Q: The target is a BolA/IbaG family iron-sulfur metabolism protein from Sphingomonadales.

Target sequence: MTVAQEMETLLKGAFAPSKLEIINDSAKHSGHSGDDGSGESHFTIVIESEHFSGVSRLNRQRKINGALGDIPGQRVHALAIKASAPDE

Starting antibody Fv, numbered sequentially along each chain: VH: QVQLVQSGAEVKKPGASVKVSCKASGYTFTYFYMNWVRQAPRQGLEWMGMIDPDDGVTRYAQKFKDRVTMTRDTSTSTVYMELSSLRSEDTAVYYCARSQVVFPSPLGLEYWGQGTLVTVSS VL: DIVMTQTPLSLSVTPGQPASISCRSSESVVSKNGINFLYWYLHKPGQPPQLLIYLASNRLSGVPDRFSGSGSGTDFTLKISRVEAEDVGVYYCMQYYKLPVTFGGGTKVEIK

Here is the predicted structure of the unmutated complex.
């Protein structure tokens, strides 16, 4: 199971998202600091969920990082998170 | 990596209270709930409740609601569970266990402390 | 409360042979988007419980591929394709769909 597949499973479980896109940006960072050569070091997550209604951007990031367990910082060097609610 | 280190074994008399600690390391303390689960001799696992270490909000199983108090100290990354009015039936190993700061939690109870034996005897 | 029922209560297995453990919940533990909040743990003597399978069928990183989980809704199964000595212990299913979190009664697995 790829890191993207693991993240998709966890995010679907936690947030039942109406939109979910996991973009692998690792090729754009090949050879830079934080590149581990795995091809799975840098990602952008675009996620829309009713769970984010009334939730600050900071708390959305806390919940998303929490839902991903140990993947942030251990298996993925950098995550960009674009979290929205359906009413935005 | 992730470690949950609990306080040592305790022997208590009926009617007393016990306070068990769980010190977390290796992750962002406020990004995960801390749960408490116990196991009495020759019995299964029993969930007691959980705490959000960010704001201190708790959810307790109804069975323990009147006797359990969970607290945290963010400066030491430590969660505490206090069980009062102890009975012999409370003799058990008590575990802290981390879950994600969402509910339902996709990873469930992923990391557990080593357990703390509490013996209640007259 | 969601009651979790495991069968059998114990298994005695010849090394290298398969084992199968059933877990049934009193209520559905599946979300509207099809995610089963069902978990399998192994509890070895002198150690804390260890997570093997999350969301019914996903092996946690580092868990041997001889472990597999299946099922949906209220009926779930853990299979061990070839039981080894290190697999001895008590297996628990758990639901984390509704509070309170509840566990099955356990299935003790031993080697003959």
């Amino acid at each position: 199971m790829t890191v993207a597949q693991e993240m998709e499973t966890l995010l679907k479980g936690a947030f039942a998202p109406s939109k979910l896109e996991i973009i692998n940006d690792s090729a754009k960072h090949s050879g830079h600091s934080g590149d581990d050569g795995s091809g799975e070091s840098h990602f952008t997550i675009v996620i829309e969920s009713e769970h984010f209604s009334g939730v600050s951007r900071l708390n959305r990031q806390r919940k998303i990082n929490g839902a991903l367990g140990d993947i942030p910082g251990q298996r993925v060097h950098a995550l960009a998170i674009k979290a929205s609610a359906p009413d935005e | 990596q992730v470690q949950l280190v609990q306080s040592g074994a305790e022997v208590k008399k009926p009617g007393a209270s016990v306070k068990v600690s769980c010190k977390a390391s290796g992750y962002t303390f406020t990004y995960f709930y801390m749960n408490w689960v116990r196991q009495a001799p020759r019995q299964g696992l029993e969930w007691m409740g959980m705490i959000d270490p960010d704001d201190g909000v708790t959810r307790y199983a109804q069975k323990f609601k009147d006797r359990v108090t969970m607290t945290r100290d963010t400066s030491t990354s430590t969660v505490y569970m206090e069980l009062s009015s102890l009975r012999s039936e409370d003799t058990a190993v008590y575990y802290c266990a981390r879950s994600q700061v969402v509910f339902p939690s996709p990873l469930g109870l992923e990391y557990w402390g080593q357990g703390t034996l509490v013996t209640v005897s007259s | 409360d969601i009651v979790m029922t495991q069968t059998p209560l114990s298994l005695s297995v010849t090394p290298g042979q398969p084992a199968s453990i059933s877990c049934r919940s009193s209520e559905s533990v599946v979300s509207k988007n099809g995610i089963n909040f069902l978990y399998w743990y192994l509890h070895k003597p002198g150690q804390p419980p260890q997570l093997l399978i999350y969301l019914a069928s996903n092996r946690l990183s580092g868990v041997p591929d001889r472990f597999s989980g299946s099922g949906s809704g209220t009926d779930f199964t853990l299979k061990i394709s070839r039981v080894e000595a290190e697999d001895v212990g008590v297996y628990y299913c758990m639901q984390y769909y509704k509070l309170p979190v509840t566990f099955g009664g356990g299935t003790k697995v031993e080697i003959k």

A: All structures and binding outcomes here are computed predictions, with no measurements behind them.

Q: In the first round, how would you describe the impact of VH p.Val102Ile and p.Leu107Asn on binding?

A: Strongly negative, most likely. In CDR-H3, VH Val102 nestles against target Ala14, Phe15 and Lys63, while VH Leu107 meets target Leu10. The variant cannot be placed reliably, so crowding or lost hydrophobic contact is only a guess. The starting design remains the template, the best design so far.

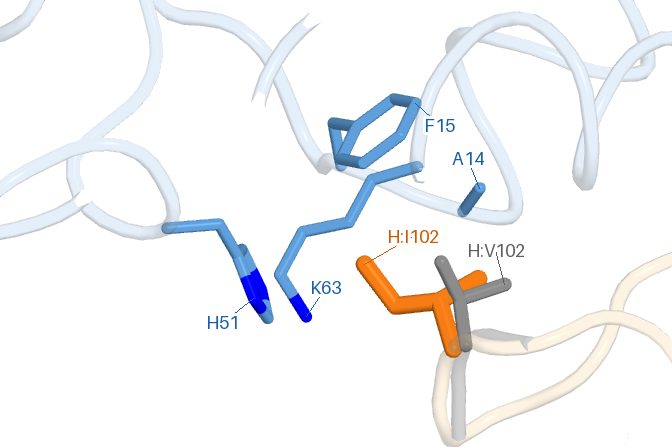
VH p.Val102Ile is shown with the old side chain gray, the new one orange, and target Ala14, Phe15, His51 and Lys63 blue. These views use one predicted model apiece and draw its polar contacts as dashes; the description keeps to bonds found in a majority of the models.

Q: True or false: compared with the template, VH p.Gln100Pro with p.Glu110Ser changes binding very little.

A: False; predicted binding improves greatly. VH Pro100 still rests on helical target residues Gly66 and Ala67, though glutamine's hydrogen bond to the latter's backbone disappears. VH Val102 and Pro106 also reach target Ala67, leaving target Lys63 and Gly13 respectively. Serine removes a negative charge near target Asp70. A stiffer loop, less repulsion or both may help, and both mutations enter the template.

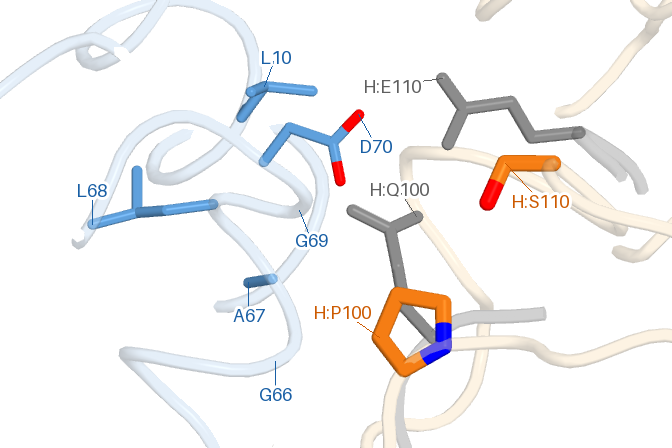
VH p.Gln100Pro and p.Glu110Ser appear with target Gly66, Ala67 and Asp70.

Q: Suppose someone swaps in VH p.Tyr31Asp and p.Pro106Leu. Is that an upgrade?

A: No, a large predicted downgrade. VH Tyr31, in CDR-H1, lies against target Arg62 and Asn65, and VH Pro106 fits against target Leu10, Ala14 and Ala67. Both patches may be disturbed, but no dependable binding geometry emerges to show how.

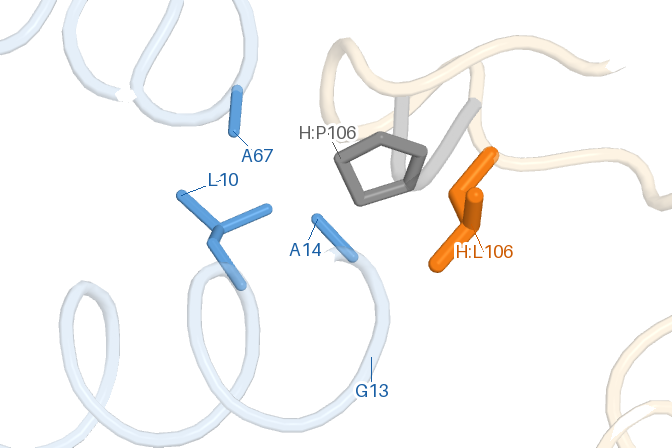
VH p.Pro106Leu appears with target Leu10, Gly13, Ala14 and Ala67.

Q: Is the interaction likely to be reinforced by VH p.Phe32Tyr with p.Pro106Leu?

A: No, likely badly undermined. VH Phe32 covers target Gly66 and Gly69, where an added hydroxyl might fit poorly, but the variant's placement is uncertain. The leucine shared with the previous round is a suspect, though it is not tested alone.

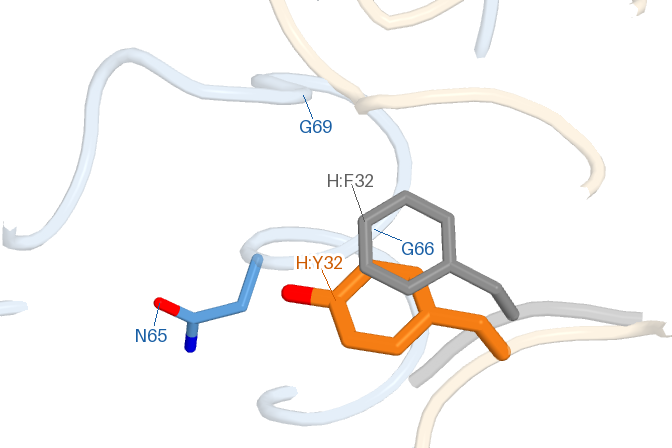
VH p.Phe32Tyr is overlaid on the template's pose beside target Asn65, Gly66 and Gly69.

Q: Predict the effect of VH p.Pro100Asn and p.Val101Asn on complex formation.

A: It is predicted to be disfavoured. VH Asn100 hydrogen-bonds to the backbone of target Gly66, and VH Asn101 to that of target Arg62. However, valine's packing on that arginine and its backbone bond to target Lys63 go, and VH Val102 and Pro106 leave target Ala67. The new bonds apparently do not repay the lost fit.

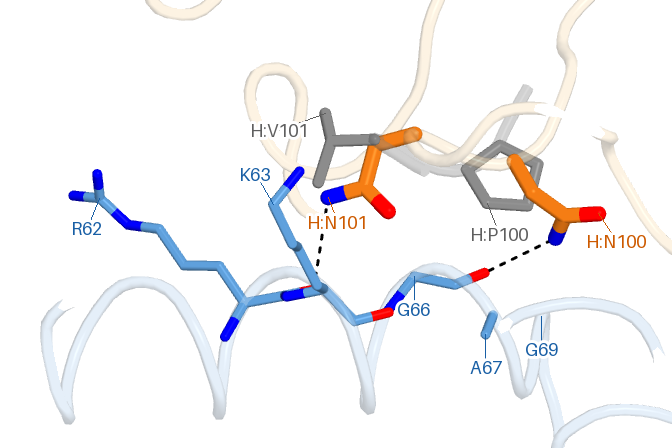
VH p.Pro100Asn and p.Val101Asn appear with target Arg62, Lys63, Gly66 and Ala67.

Q: Is the variant with VH p.Asp54Glu and p.Ser110Asp a stronger binder?

A: Yes, it is modelled as stronger. In CDR-H2, the longer VH Glu54 still leans on target Arg62 but lacks aspartate's salt bridge. VH Asp110 grazes target Gly69, whereas serine has no steady partner, and the VH Gly26 backbone gains a hydrogen bond to target Gln74. That bond may help, but the contacts do not clearly explain the gain. Both mutations join the template.

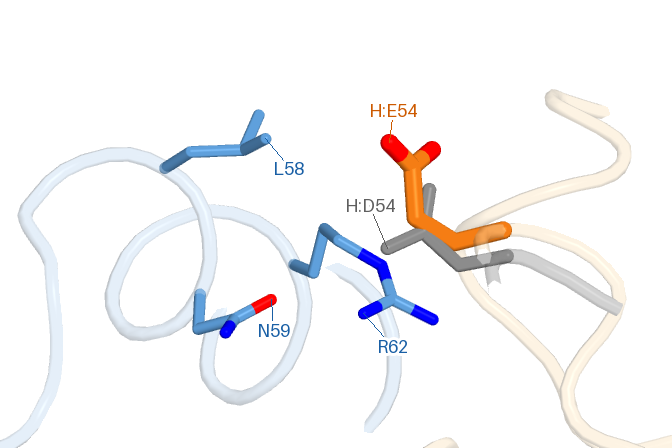
VH p.Asp54Glu appears with target Leu58, Asn59 and Arg62.

Q: How would you describe the impact of VH p.Val102Thr with VL p.Phe37Asn?

A: Negligible, most likely. Threonine, shaped much like valine, keeps target Ala14, Phe15 and Lys63 but loses Ala67. In CDR-L1, VL Asn37 gives up the ring's contact with target Gly13. VH Pro106 picks up that glycine and VL Asn33 bonds to the target Lys12 backbone, perhaps compensating. The template is unchanged.

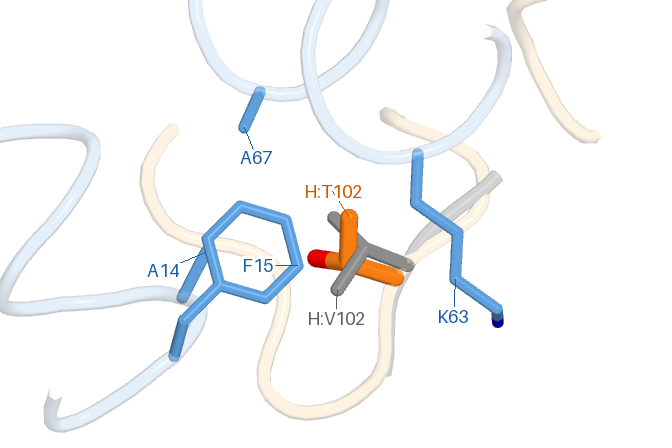
VH p.Val102Thr appears with target Ala14, Phe15, Lys63 and Ala67.

Q: True or false: VH p.Glu54Asp with p.Pro100Gln changes binding very little.

A: False; predicted binding deteriorates sharply. These reversions restore the salt bridge to target Arg62 and the hydrogen bond to the target Ala67 backbone. Yet the backbone bonds from VH Gly26 to target Gln74 and from VH Val101 to target Lys63 vanish. How the loops sit may matter more than the recovered bonds.

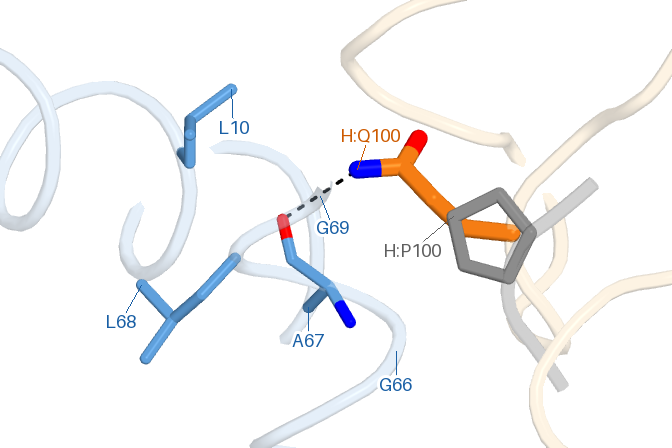
VH p.Pro100Gln appears with target Gly66, Ala67 and Leu68.

Q: Would swapping in VH p.Val101Glu and VL p.Leu55Phe be an upgrade?

A: No, a steep downgrade is expected. In CDR-L2, VL Phe55 lies more fully against target Thr9 and Gly13 than leucine does. But VH Glu101 only brushes target Lys63, losing valine's contacts. Target Arg62 also loses its bonds to VH Thr30 and Asp52 while gaining a salt bridge to VH Glu54, a rearrangement that may be costly.

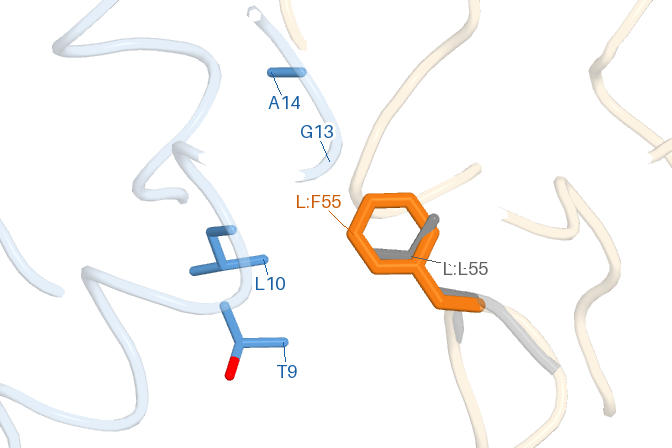
VL p.Leu55Phe appears with target Thr9, Leu10, Gly13 and Ala14.

Q: Are VH p.Tyr31His and p.Arg98Asn likely to reinforce the interaction?

A: No, they likely undermine it. Histidine keeps tyrosine's partners, target Arg62 and Asn65, while VH Asn98, at the base of CDR-H3, loses arginine's glancing contact with target Gly69 and Asp70. The smaller ring or the loss of positive charge near that aspartate could be responsible.

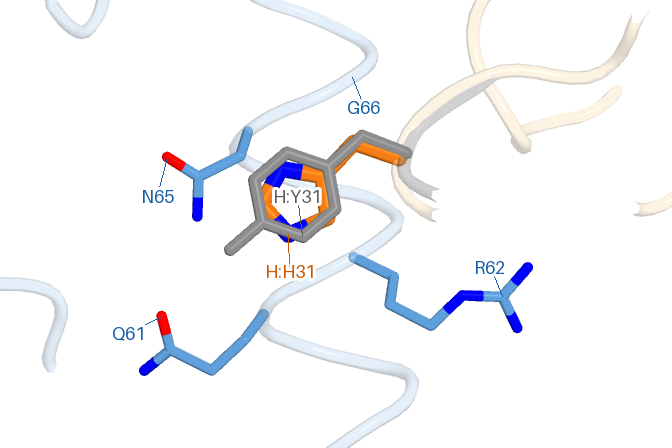
VH p.Tyr31His appears with target Gln61, Arg62 and Asn65.

Q: What do you predict for complex formation with VH p.Pro100Thr and VL p.Tyr97Phe?

A: It is predicted to be strongly disfavoured. Threonine still meets target Gly66 and Ala67, but neighbouring VH Val101 trades its backbone bond to target Lys63 for simple packing. Proline may hold the loop in a useful shape. VL position 97, in CDR-L3, has no stable target contact either way, though losing its hydroxyl could matter indirectly.

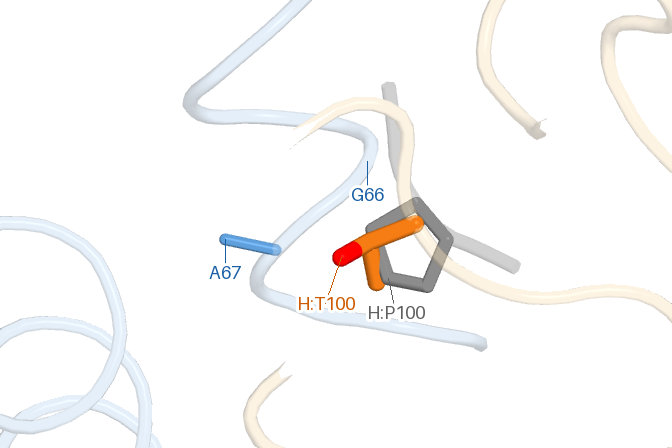
VH p.Pro100Thr appears with target Gly66 and Ala67.

Q: Does VH p.Thr30Arg with p.Pro106Ile make a stronger binder?

A: No, a much weaker one is predicted. VH Arg30 keeps the backbone bond to target Arg62 and adds packing there, while VH Ile106 keeps proline's partners and adds target Gly13. These contacts do not explain the drop; adjacent positive charges or lost proline rigidity might.

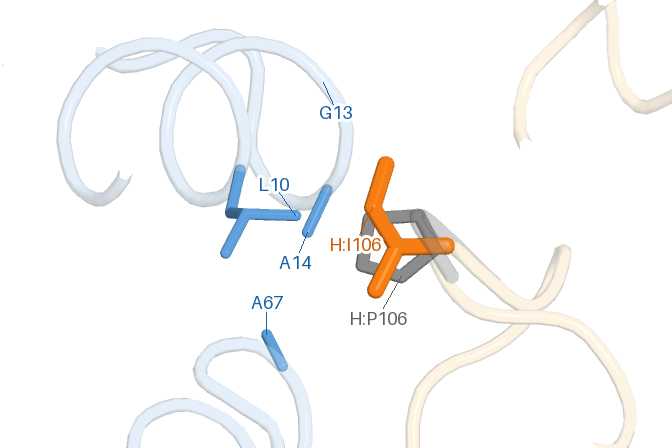
VH p.Pro106Ile appears with target Leu10, Gly13, Ala14 and Ala67.

Q: What impact do VH p.Tyr31Glu and p.Asp52Trp have on binding?

A: Negative, most likely. VH Glu31 retains tyrosine's partners and adds a hydrogen bond to target Asn65. In CDR-H2, VH Trp52 meets target Asn59 but forfeits aspartate's salt bridge to target Arg62. That arginine also loses VH Thr30, and its new salt bridge to VH Glu54 may be insufficient compensation.

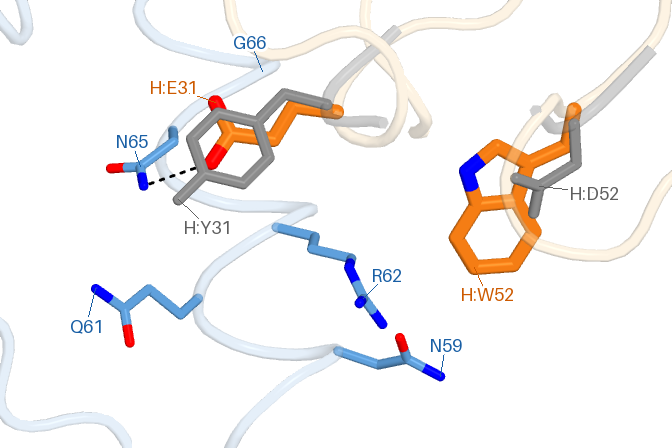
VH p.Tyr31Glu and p.Asp52Trp appear with target Asn59, Arg62 and Asn65.

Q: True or false: VH p.Pro100Asn with p.Asp110Arg leaves binding much like the template's.

A: False; computed binding deteriorates greatly. Asparagine stays on target Gly66 and Ala67, while arginine loses aspartate's faint touch on target Gly69. The bonds to target Gln74 and Lys63 disappear, and VH Val102 slips off target Ala67, again suggesting poorer loop seating.

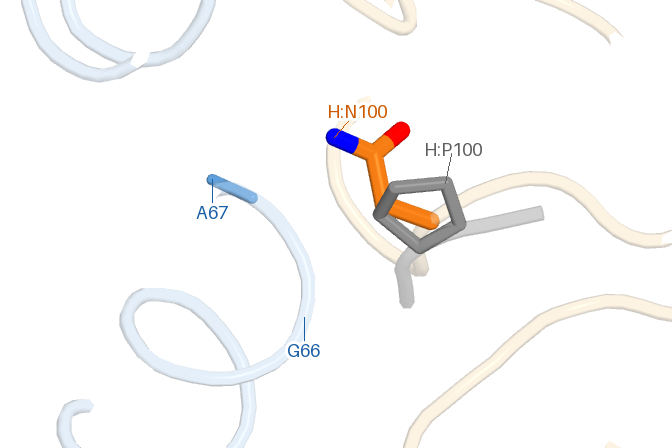
VH p.Pro100Asn appears with target Gly66 and Ala67.

Q: Suppose VH p.Tyr31Asp and p.Pro106Leu go into the current template. Is that an upgrade?

A: No, again a large predicted downgrade. The pair removes the aromatic ring beside target Arg62 and Asn65 and the compact proline against target Leu10, Ala14 and Ala67. The complex is too uncertain to reveal any replacement contacts.

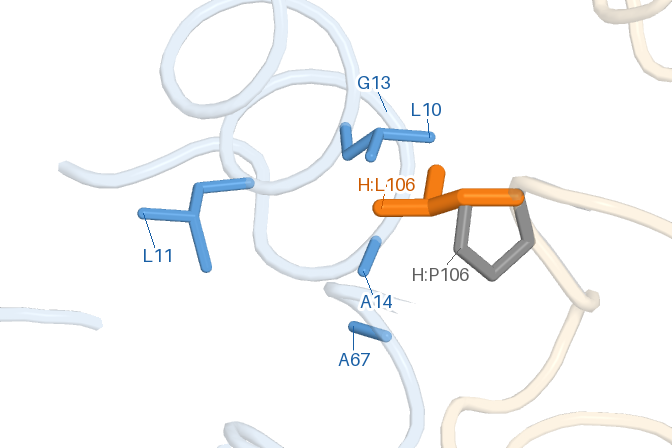
VH p.Pro106Leu is overlaid on the template's pose beside target Leu10, Ala14 and Ala67.

Q: Is the interaction likely to be reinforced by VH p.Glu54Arg and p.Pro104Tyr?

A: No, likely severely undermined. VH Glu54 sits against target Arg62, which could repel another arginine. VH Pro104 has no lasting target contact but may shape CDR-H3. Without a trustworthy model of the bound variant, both ideas remain tentative.

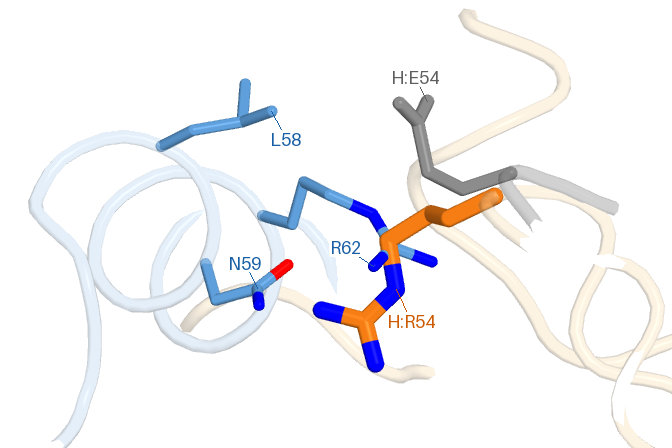
VH p.Glu54Arg is overlaid on the template's pose beside target Leu58, Asn59 and Arg62.

Q: Predict how VH p.Pro100Glu and VL p.Tyr97Phe affect complex formation.

A: It is predicted to be heavily disfavoured. Glutamate keeps target Gly66 and Ala67, but VH Pro106 shifts from target Ala67 to Gly13, and VL Phe97 again finds no steady target partner. Altered loop shape is plausible, although the two mutations cannot be separated.

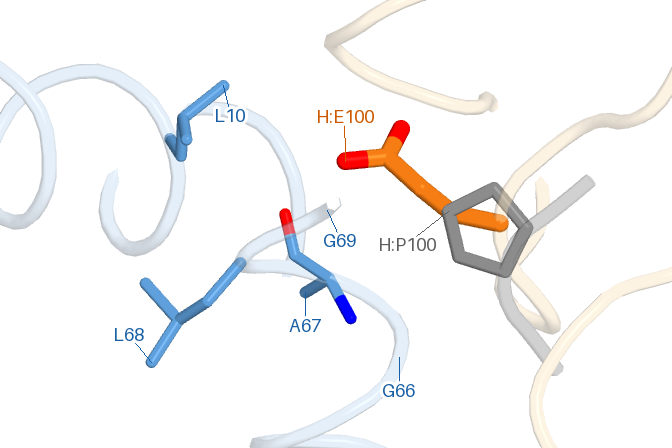
VH p.Pro100Glu appears with target Gly66, Ala67 and Leu68.

Q: Is the VH p.Val102Asp and p.Leu107Trp variant a stronger binder?

A: No, it is expected to be far weaker. Aspartate would put a charge where valine meets nonpolar target Ala14, Phe15 and Ala67, and tryptophan might crowd leucine's place beside target Leu10. No reliable bound arrangement is available to check either idea.

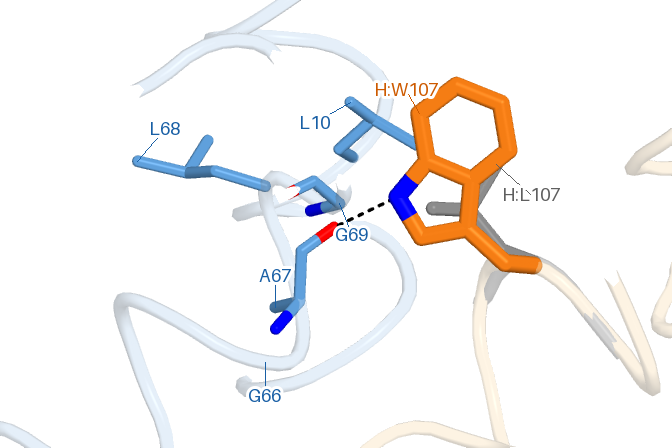
VH p.Leu107Trp appears with target Leu10, Ala67 and Leu68.

Q: Which design is best overall?

A: The template from round six, which differs from the start by VH p.Asp54Glu, p.Gln100Pro and p.Glu110Asp. It is predicted to bind far better, and its interface is modelled with confidence.

Its sequence is: VH: QVQLVQSGAEVKKPGASVKVSCKASGYTFTYFYMNWVRQAPRQGLEWMGMIDPEDGVTRYAQKFKDRVTMTRDTSTSTVYMELSSLRSEDTAVYYCARSPVVFPSPLGLDYWGQGTLVTVSS VL: DIVMTQTPLSLSVTPGQPASISCRSSESVVSKNGINFLYWYLHKPGQPPQLLIYLASNRLSGVPDRFSGSGSGTDFTLKISRVEAEDVGVYYCMQYYKLPVTFGGGTKVEIK

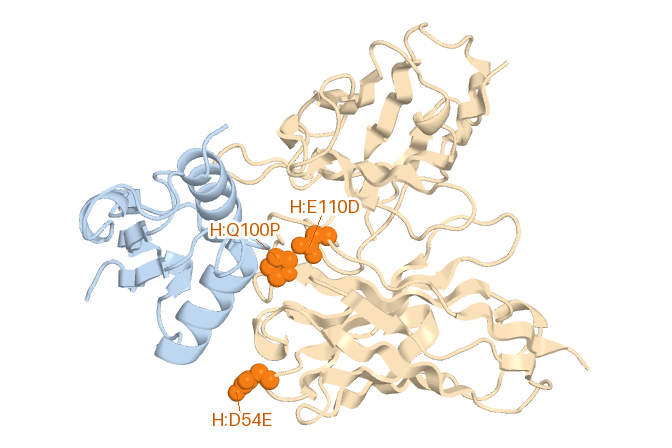
The whole complex shows the target pale blue and the binder pale orange, with side chains that differ from the start as orange spheres.

Q: What does this target want from a binder?

A: The predictions favour a compact, largely nonpolar CDR-H3 against the target's helices. That means proline at VH 100 over target Gly66 and Ala67, valine at VH 101 beside target Arg62 and Lys63, and a small branched residue, valine or perhaps threonine, at VH 102 against target Ala14 and Phe15. VH Pro106 and Leu107 cover target Leu10, joined by VL Tyr54.

Around this core, they favour aromatic VH Tyr31 and acidic VH Asp52 and Glu54 at target Arg62, VH Phe32 over target Gly66 and Gly69, and VH Tyr111 hydrogen-bonding to target Asp70. VL Ile35 and Phe37 cover target Gly13, though the latter ring appears replaceable.

Because the mutations come in pairs, lessons about single positions are inferences. Still, the predictions argue against replacing the CDR-H3 prolines, putting charge at VH 101 or 102, adding arginine near target Arg62, or trading snug packing for extra hydrogen bonds.